The starting design was a 94-residue helical minibinder directed at the epsilon subunit of DNA-directed RNA polymerase from Listeria welshimeri serovar 6b. All complexes were modelled, and every binding outcome was a prediction drawn from them rather than a measurement.

Target sequence: MIFKVFYQETLKETPVREKTQSLYVEAESEVKVRQLLKDEPFHIEFVEKISDAHLAYEKENPDFALWEK

Starting binder sequence: GPKLSEEELVERLRALMDEIAKNDPEAKRKIDELARAGGFKSAKDVFFALINPFANGDITDSRAAQAVADFFKENDPELRKPADLFLEEFAKNQ

Predicted structure:
């Protein structure tokens, strides 16, 4: 399963909404996504399981990458 | 026909989301959480926010799935292929 994770970096002094970033994670569940990211300096706002149609669209972007430890 | 602005697309999509969520408070909450997280920066973000609950099985209303796909196919040529792929994926999961 692929998840889109919306997050803010926790060590920044400007915690405004326009600073929300996203990344894509492959995992077996949302619980596993949060476990994989637990040591990263991220405040997770939302985790969304994405459709195959959504993934196919994102893969057309040459900058697309899955997050890896 | 005249091309809608990004703001007009987002406004009409919010109206469509409200109609879909009318009797589905879980869909409403997920959409609201995604909006708070800043996931509605573009019409494409809104499109995927709408279709992912259908593909995940959270929303099973096939008329609503078709309405979402049709809206985007009519209003954003870049989303025609994604909308068709979505409908195929949704149909497989029925």
């Amino acid at each position: 399963m692929i998840f889109k994770v919306f997050y803010q970096e926790t060590l920044k002094e400007t915690p405004v909404r326009e600073k929300t970033q996203s990344l894509y994670v492959e995992a077996e569940s949302e619980v596993k996504v949060r476990q994989l990211l637990k040591d990263e300096p991220f405040h997770i706002e939302f985790v969304e399981k994405i459709s195959d149609a959504h993934l196919a669209y994102e893969k057309e972007n040459p900058d697309f990458a899955l997050w890896e430890k | 026909g005249p091309k809608l602005s990004e703001e007009e697309l987002v406004e009409r999509l919010r109206a469509l989301m409200d109609e879909i969520a009318k009797n589905d408070p879980e869909a409403k909450r997920k959409i609201d959480e995604l909006a708070r997280a800043g996931g509605f920066k573009s019409a494409k973000d809104v499109f995927f926010a709408l279709i992912n609950p259908f593909a995940n099985g959270d929303i099973t209303d096939s008329r609503a799935a078709q309405a979402v796909a049709d809206f985007f196919k009519e209003n954003d040529p870049e989303l025609r292929k994604p909308a068709d792929l979505f409908l195929e994926e949704f149909a497989k999961n029925q």

The binder met the target mainly through helices 2, 3 and 5. On helix 2, Glu33, Leu34 and Ala37 covered the target's strand residues Phe6 and Phe46. On helix 3, Asn52 hydrogen-bonded to target Glu48, Ser51 and His54, while Phe48 lay against His54 and Tyr57 of a target helix. Helix 5 ran beside that same helix, with Pro82 against target Tyr57, Leu85 against target Ala53, and Glu89 bonded to the target backbone.

## Mutant 1: positions 15, 71 and 74

The first mutant changed Ala15 to Glu in helix 1, and Phe71 to Leu and Glu74 to Arg in helix 4. None of these binder residues had been in steady contact with the target. Predicted binding improved, and the mutant became the parent sequence, the design on which further mutations were made.

The new side chains also stayed off the interface, although binder Ala37 gained a backbone hydrogen bond to target Thr20. The benefit may have been indirect, and could not be assigned to any one mutation.

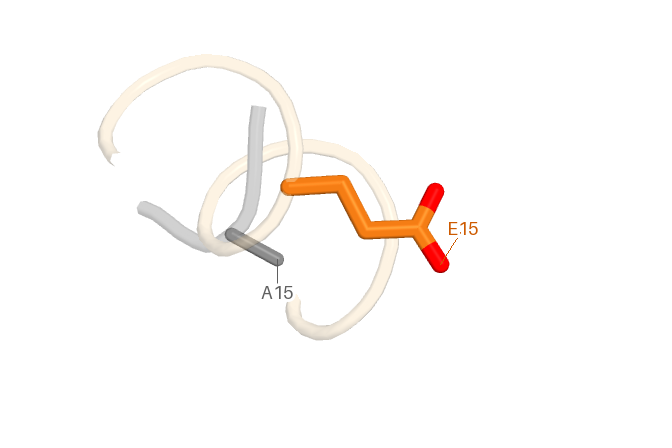
Ala15 to Glu, with the old binder laid onto the new pose, the old side chain gray and the new one orange; target residues, blue in close-ups, are too distant to appear. Each close-up shows one of several predicted models, with close polar atoms joined by dashes; the text counts only contacts that most of the models share.

## Mutant 2: positions 18, 28 and 53

Asp18 to Glu, Lys28 to Arg and Pro53 to Leu altered binder helices 1, 2 and 3 at positions without lasting target contacts. Swapping them in left a slightly stronger predicted binder, which became the parent sequence.

None of the replacements engaged the target. Elsewhere, binder Ala37 settled against target Phe6, Asn52 against target His54, and Lys44 bonded to target Tyr57, while Arg36 lost its backbone bond to target Arg17. Removing a proline may have regularized helix 3, but that mutation was not tested alone.

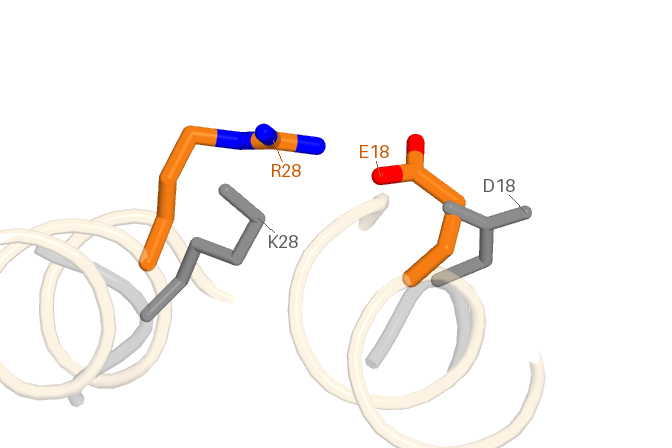
Asp18 to Glu and Lys28 to Arg, with the old binder laid onto the new pose and no target residue near enough to draw.

## Mutant 3: position 52

Asn52 to Asp replaced the binder amide that bonded to target Glu48, Ser51 and His54 and rested against Ile50. Under this mutation, the predicted interface became neither stronger nor weaker, and the parent sequence was kept.

Aspartate preserved the bonds to target Ser51 and His54, but traded the bond to Glu48 for a close approach of like charges. Binder Leu53 gained a backbone bond to that glutamate, which may have offset the repulsion.

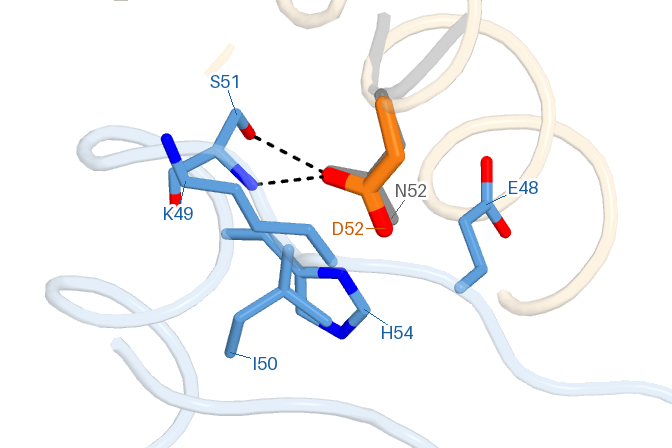
Asn52 to Asp, beside target Glu48, Lys49, Ile50, Ser51 and His54.

## Mutant 4: positions 33, 53 and 74

This mutant combined Glu33 to Ser, Leu53 to Lys and Arg74 to Glu. Of the original residues, only Glu33 had a steady partner, target Phe46. The variant was predicted to bind about as well as the parent sequence and was not retained.

None of the new residues held a target contact. Binder Leu34 also left target Phe46, while Ala37 moved to that ring from target Phe6, suggesting that helix 2 could cover this patch in more than one way.

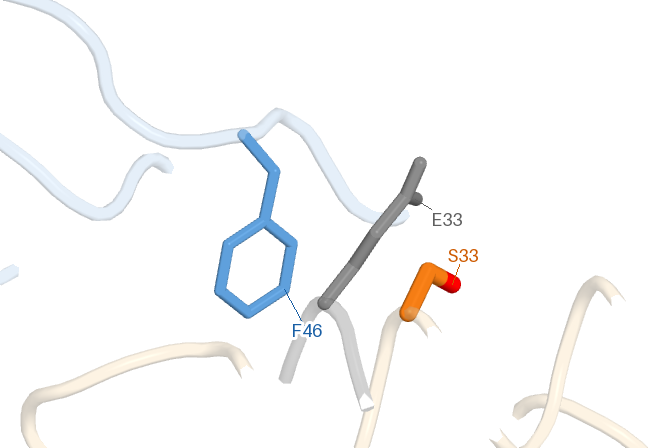
Glu33 to Ser, beside target Phe46.

## Mutant 5: positions 52, 74 and 78

Asn52 to Asp and Arg74 to Glu were next joined by Glu78 to Asp. Asn52 had bonded to target Glu48, Ser51 and His54, Arg74 had no partner, and Glu78 on helix 5 had bonded to target Tyr57. Predicted affinity was near parity, so the parent sequence stood.

Asp52 again held target Ser51 and His54, Glu74 remained free, and the shorter Asp78 only grazed target Tyr57. The bond from position 78 therefore appeared dispensable.

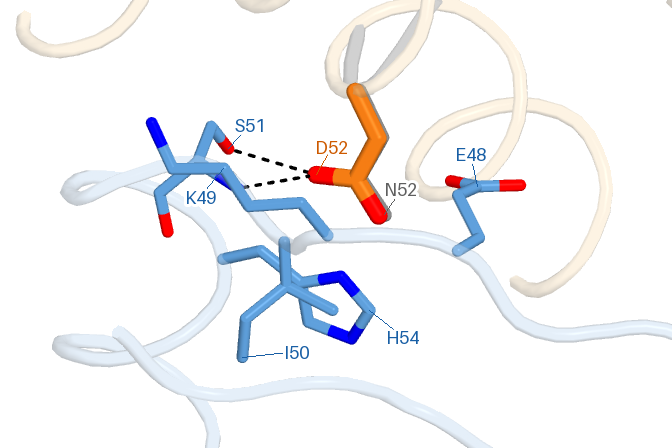
Asn52 to Asp, among target Glu48, Ile50, Ser51 and His54.

## Mutant 6: position 44

Lys44 to Arg changed a helix 3 residue that both leaned on and hydrogen-bonded to target Tyr57. The modelled interaction kept roughly the strength of the parent sequence, and the mutation was not adopted.

Arginine retained the hydrogen bond without the close packing, and binder Glu78 lost hold of the same tyrosine. Either long, basic donor seemed adequate here.

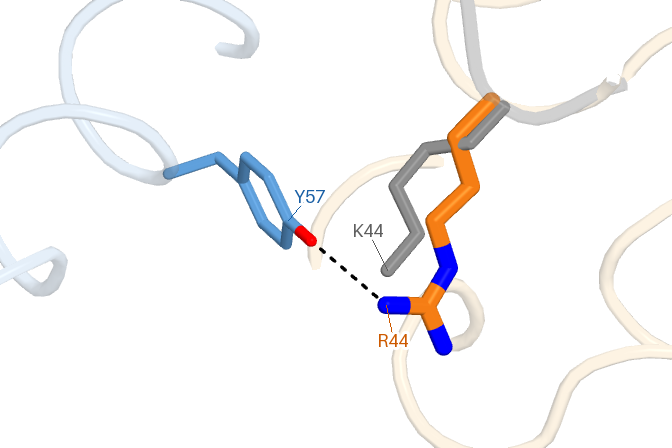
Lys44 to Arg, beside target Tyr57.

## Mutant 7: position 40

Phe40 to Leu fell in the loop between binder helices 2 and 3, where the ring had no steady target contact. The result was a slight improvement in predicted binding, and this mutant became the parent sequence.

Leucine likewise stayed clear of the target, and binder Leu79 eased away from target Tyr57. Although the gain belonged to this single mutation, the contacts did not explain it.

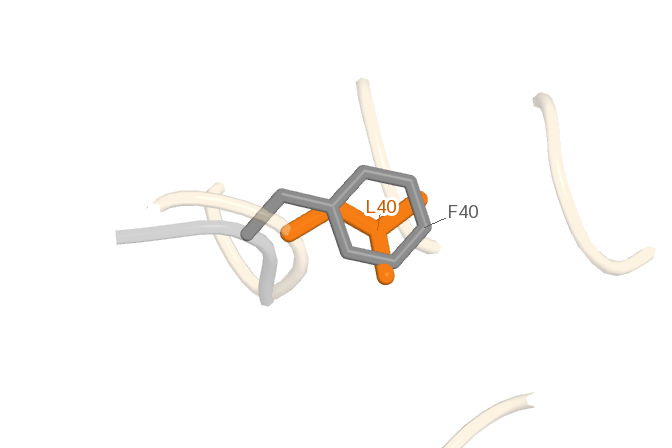
Phe40 to Leu, with no target residue near enough to draw.

## Mutant 8: positions 39, 51 and 52

Gly39 to Phe, Ile51 to His and Asn52 to Trp were introduced together. Loop residue Gly39 had brushed target Phe6, Ile51 had skimmed target Ser51, Ala53 and His54, and Asn52 had bonded to target Glu48, Ser51 and His54. These substitutions left a far weaker predicted binder, which was discarded.

The complex could not be modelled with confidence, so no new contacts could be trusted. A bulky indole probably fitted poorly into the polar site of Asn52, although the other mutations may have contributed.

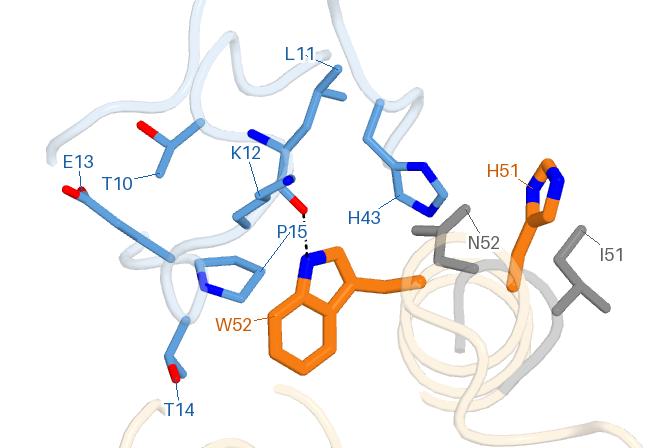
Asn52 to Trp and Ile51 to His, with the old binder laid onto the new pose, near target Thr10 through Pro15 and His43.

## Mutant 9: position 37

Ala37 to Ser added a hydroxyl to a helix 2 residue resting on target Phe6. Under this mutation, the computed strength of the interface was little changed, and the parent sequence remained.

Serine lay against target Phe46 instead, and binder Glu33 and Leu34 lost their aromatic partners. In apparent compensation, binder Leu40 reached target Phe6 and Lys41 bonded to the backbone of target Glu18 and Thr20.

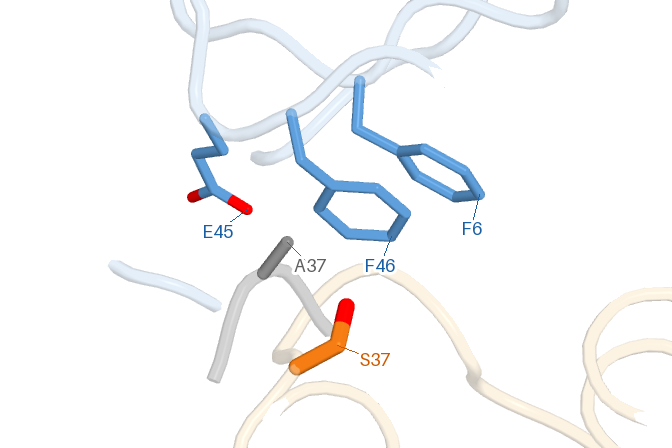
Ala37 to Ser, beside target Phe6, Glu45 and Phe46.

## Mutant 10: positions 24 and 88

Asp24 to Tyr, in a loop, and Glu88 to Lys, in helix 5, replaced acidic binder residues that had no stable target partners. The variant was predicted to bind slightly better and became the parent sequence.

Neither new residue joined the interface, but binder Lys30 came against target Phe46 and Leu34 against target Glu48. Reduced negative charge may have suited this acidic face of the target, though the two mutations were not separated.

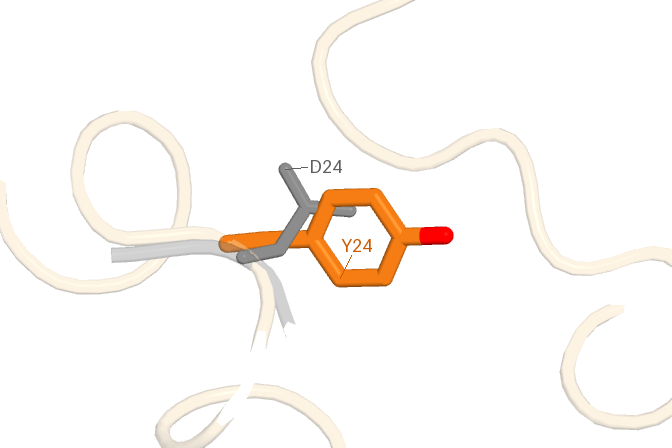
Asp24 to Tyr, with no target residue near enough to draw.

## Mutant 11: positions 34, 51 and 89

This mutant carried Leu34 to Asp, Ile51 to His and Glu89 to Tyr. Leu34 had covered target Phe6, Phe46 and Glu48, Ile51 had made only glancing contacts, and Glu89 had bonded to the backbone of target Asp52 and Ala53. Predicted affinity showed a large loss, and the parent sequence was kept.

Asp34 still touched target Phe46, but lost Phe6 and brought its charge close to Glu48. His51 remained peripheral, and Tyr89 had no steady contact. A carboxylate on an aromatic patch beside another acid was plausibly costly, but its share of the loss was not isolated.

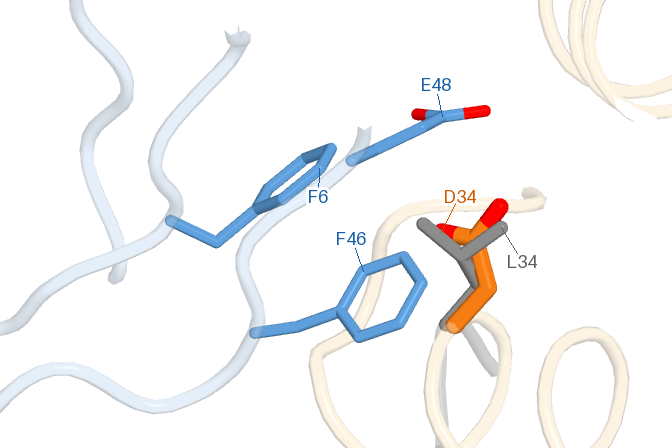
Leu34 to Asp, beside target Phe6, Phe46 and Glu48.

## Mutant 12: positions 33 and 48

Glu33 to His and Phe48 to Thr changed binder residues lying, respectively, on target Phe46 and on target His54 and Tyr57. The predicted interaction stayed about as strong as that of the parent sequence, and neither mutation was carried forward.

Both replacements kept their predecessors' partners. Binder Phe47 and Lys44 also closed against target Tyr57, and Lys44 formed a salt bridge with target Glu58, perhaps making up for the missing ring.

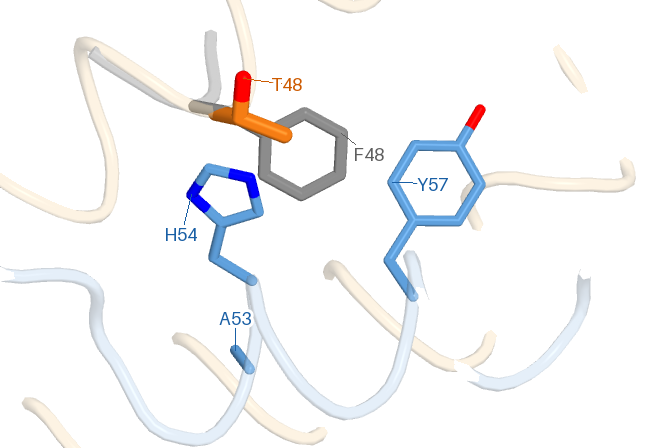
Phe48 to Thr, beside target Ala53, His54 and Tyr57.

## Mutant 13: position 33

Glu33 to Ile put a hydrophobic side chain where glutamate had touched target Phe46. Predicted binding held steady, leaving the parent sequence in place.

Isoleucine kept that contact, while binder Ala37 slipped from target Phe6. Together with the serine and histidine variants, this suggested that position 33 made few chemical demands.

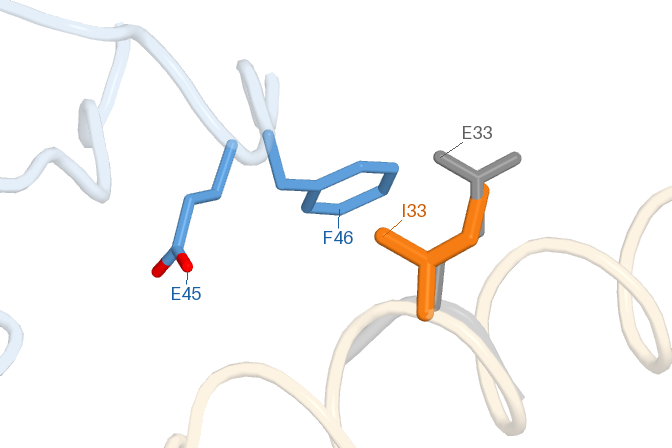
Glu33 to Ile, beside target Glu45 and Phe46.

## Mutant 14: positions 52 and 82

Asn52 to Trp was paired with Pro82 to Met. The asparagine had linked target Glu48, Ser51 and His54, and the proline had sat against target Tyr57. The exchange produced a much weaker predicted binder, which was set aside.

No reliable binding arrangement emerged. Both mutants containing Trp52 shared this fate whereas aspartate was tolerated, which pointed to a need for a small polar residue, although tryptophan was never tested alone.

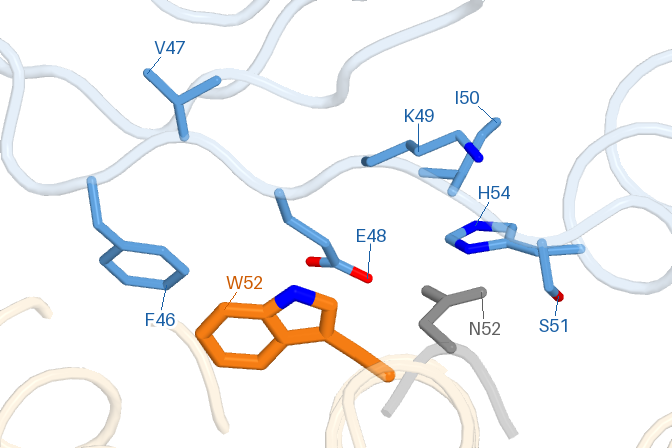
Asn52 to Trp, beside target Phe46 through Ser51 and His54.

## Mutant 15: positions 55, 79 and 89

The mutations were Ala55 to Leu, Leu79 to Arg and Glu89 to His. Ala55 had rested on target Ser51, Leu79 had just reached target Tyr57, and Glu89 had bonded to the backbone of target Asp52 and Ala53. With these changes, the modelled interface was about equally strong, and the parent sequence was retained.

Leu55 stayed on target Ser51, Arg79 had no steady partner, and His89 lay against target Asp52 and Ala53 without the backbone bonds. Relief of the repulsion between binder Glu89 and target Asp52 may have balanced their loss.

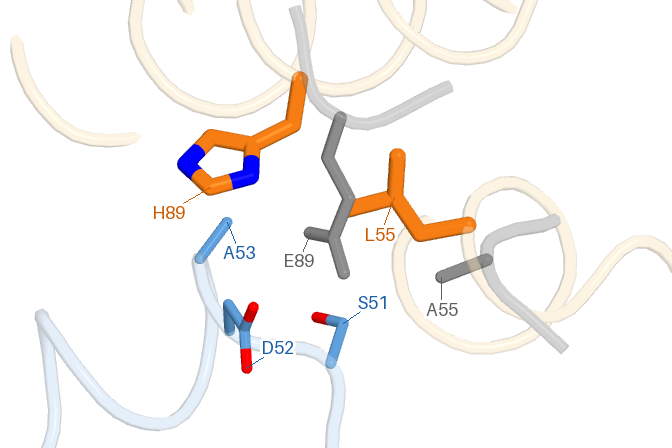
Glu89 to His and Ala55 to Leu, beside target Ser51, Asp52 and Ala53.

## Mutant 16: position 71

Leu71 to Phe restored the starting residue at a helix 4 position with no steady target contact. The variant was expected to bind about the same and was not adopted.

Phenylalanine also stayed off the interface. Its neutral return suggested that Leu71 was not needed to sustain the first mutant's gain, at least in this later background.

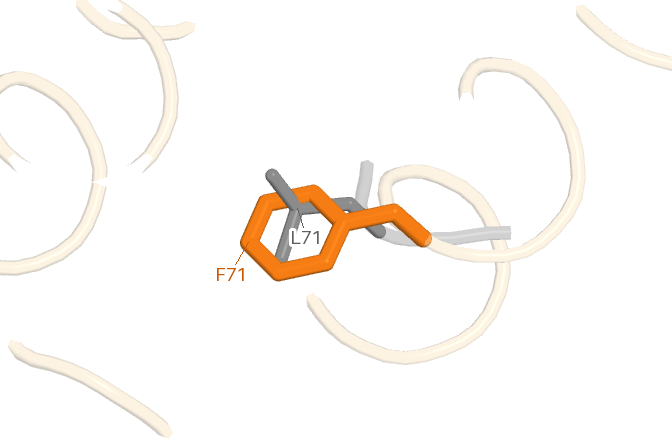
Leu71 to Phe, with no target residue near enough to draw.

## The resulting design

The best design was mutant 10, which was predicted to bind far better than the start. It carried Ala15 to Glu, Asp18 to Glu, Asp24 to Tyr, Lys28 to Arg, Phe40 to Leu, Pro53 to Leu, Phe71 to Leu, Glu74 to Arg and Glu88 to Lys. Its interface was modelled confidently, yet none of these residues touched the target steadily, so their effects were presumably indirect.

Final binder sequence: GPKLSEEELVERLRELMEEIAKNYPEARRKIDELARAGGLKSAKDVFFALINLFANGDITDSRAAQAVADLFKRNDPELRKPADLFLKEFAKNQ

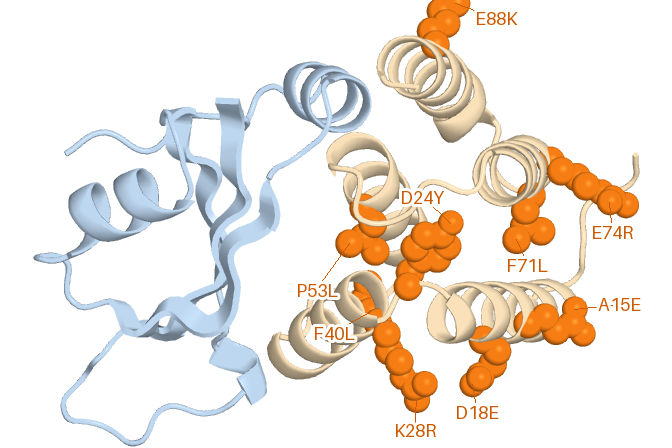
The final complex, with the target pale blue, the binder pale orange and side chains that differ from the start as orange spheres.

For this target, the predictions favored a small hydrogen-bonding residue, Asn or Asp, at binder position 52, facing target Ser51 and His54. They also favored hydrophobic cover for target Phe6 and Phe46, supplied by Leu34 with a small neighbor at position 37. Binder Lys44, Phe48, Glu78 and Pro82 surrounded target Tyr57 with hydrogen bonds and nonpolar surface. Around these, Asn56 and Glu89 bonded to the target backbone, Leu85 covered target Ala53, and Lys81 paired with target Glu60.

Binder positions 33, 44, 48, 55 and 78 accepted substitutions without predicted benefit. The clearest features to avoid were a bulky residue at position 52 and an acid at position 34, although both were seen only alongside other mutations, and His51 also appeared only in strongly disfavored designs. Overall, the predictions favored preserving the polar center and aromatic cover while varying the scaffold behind them.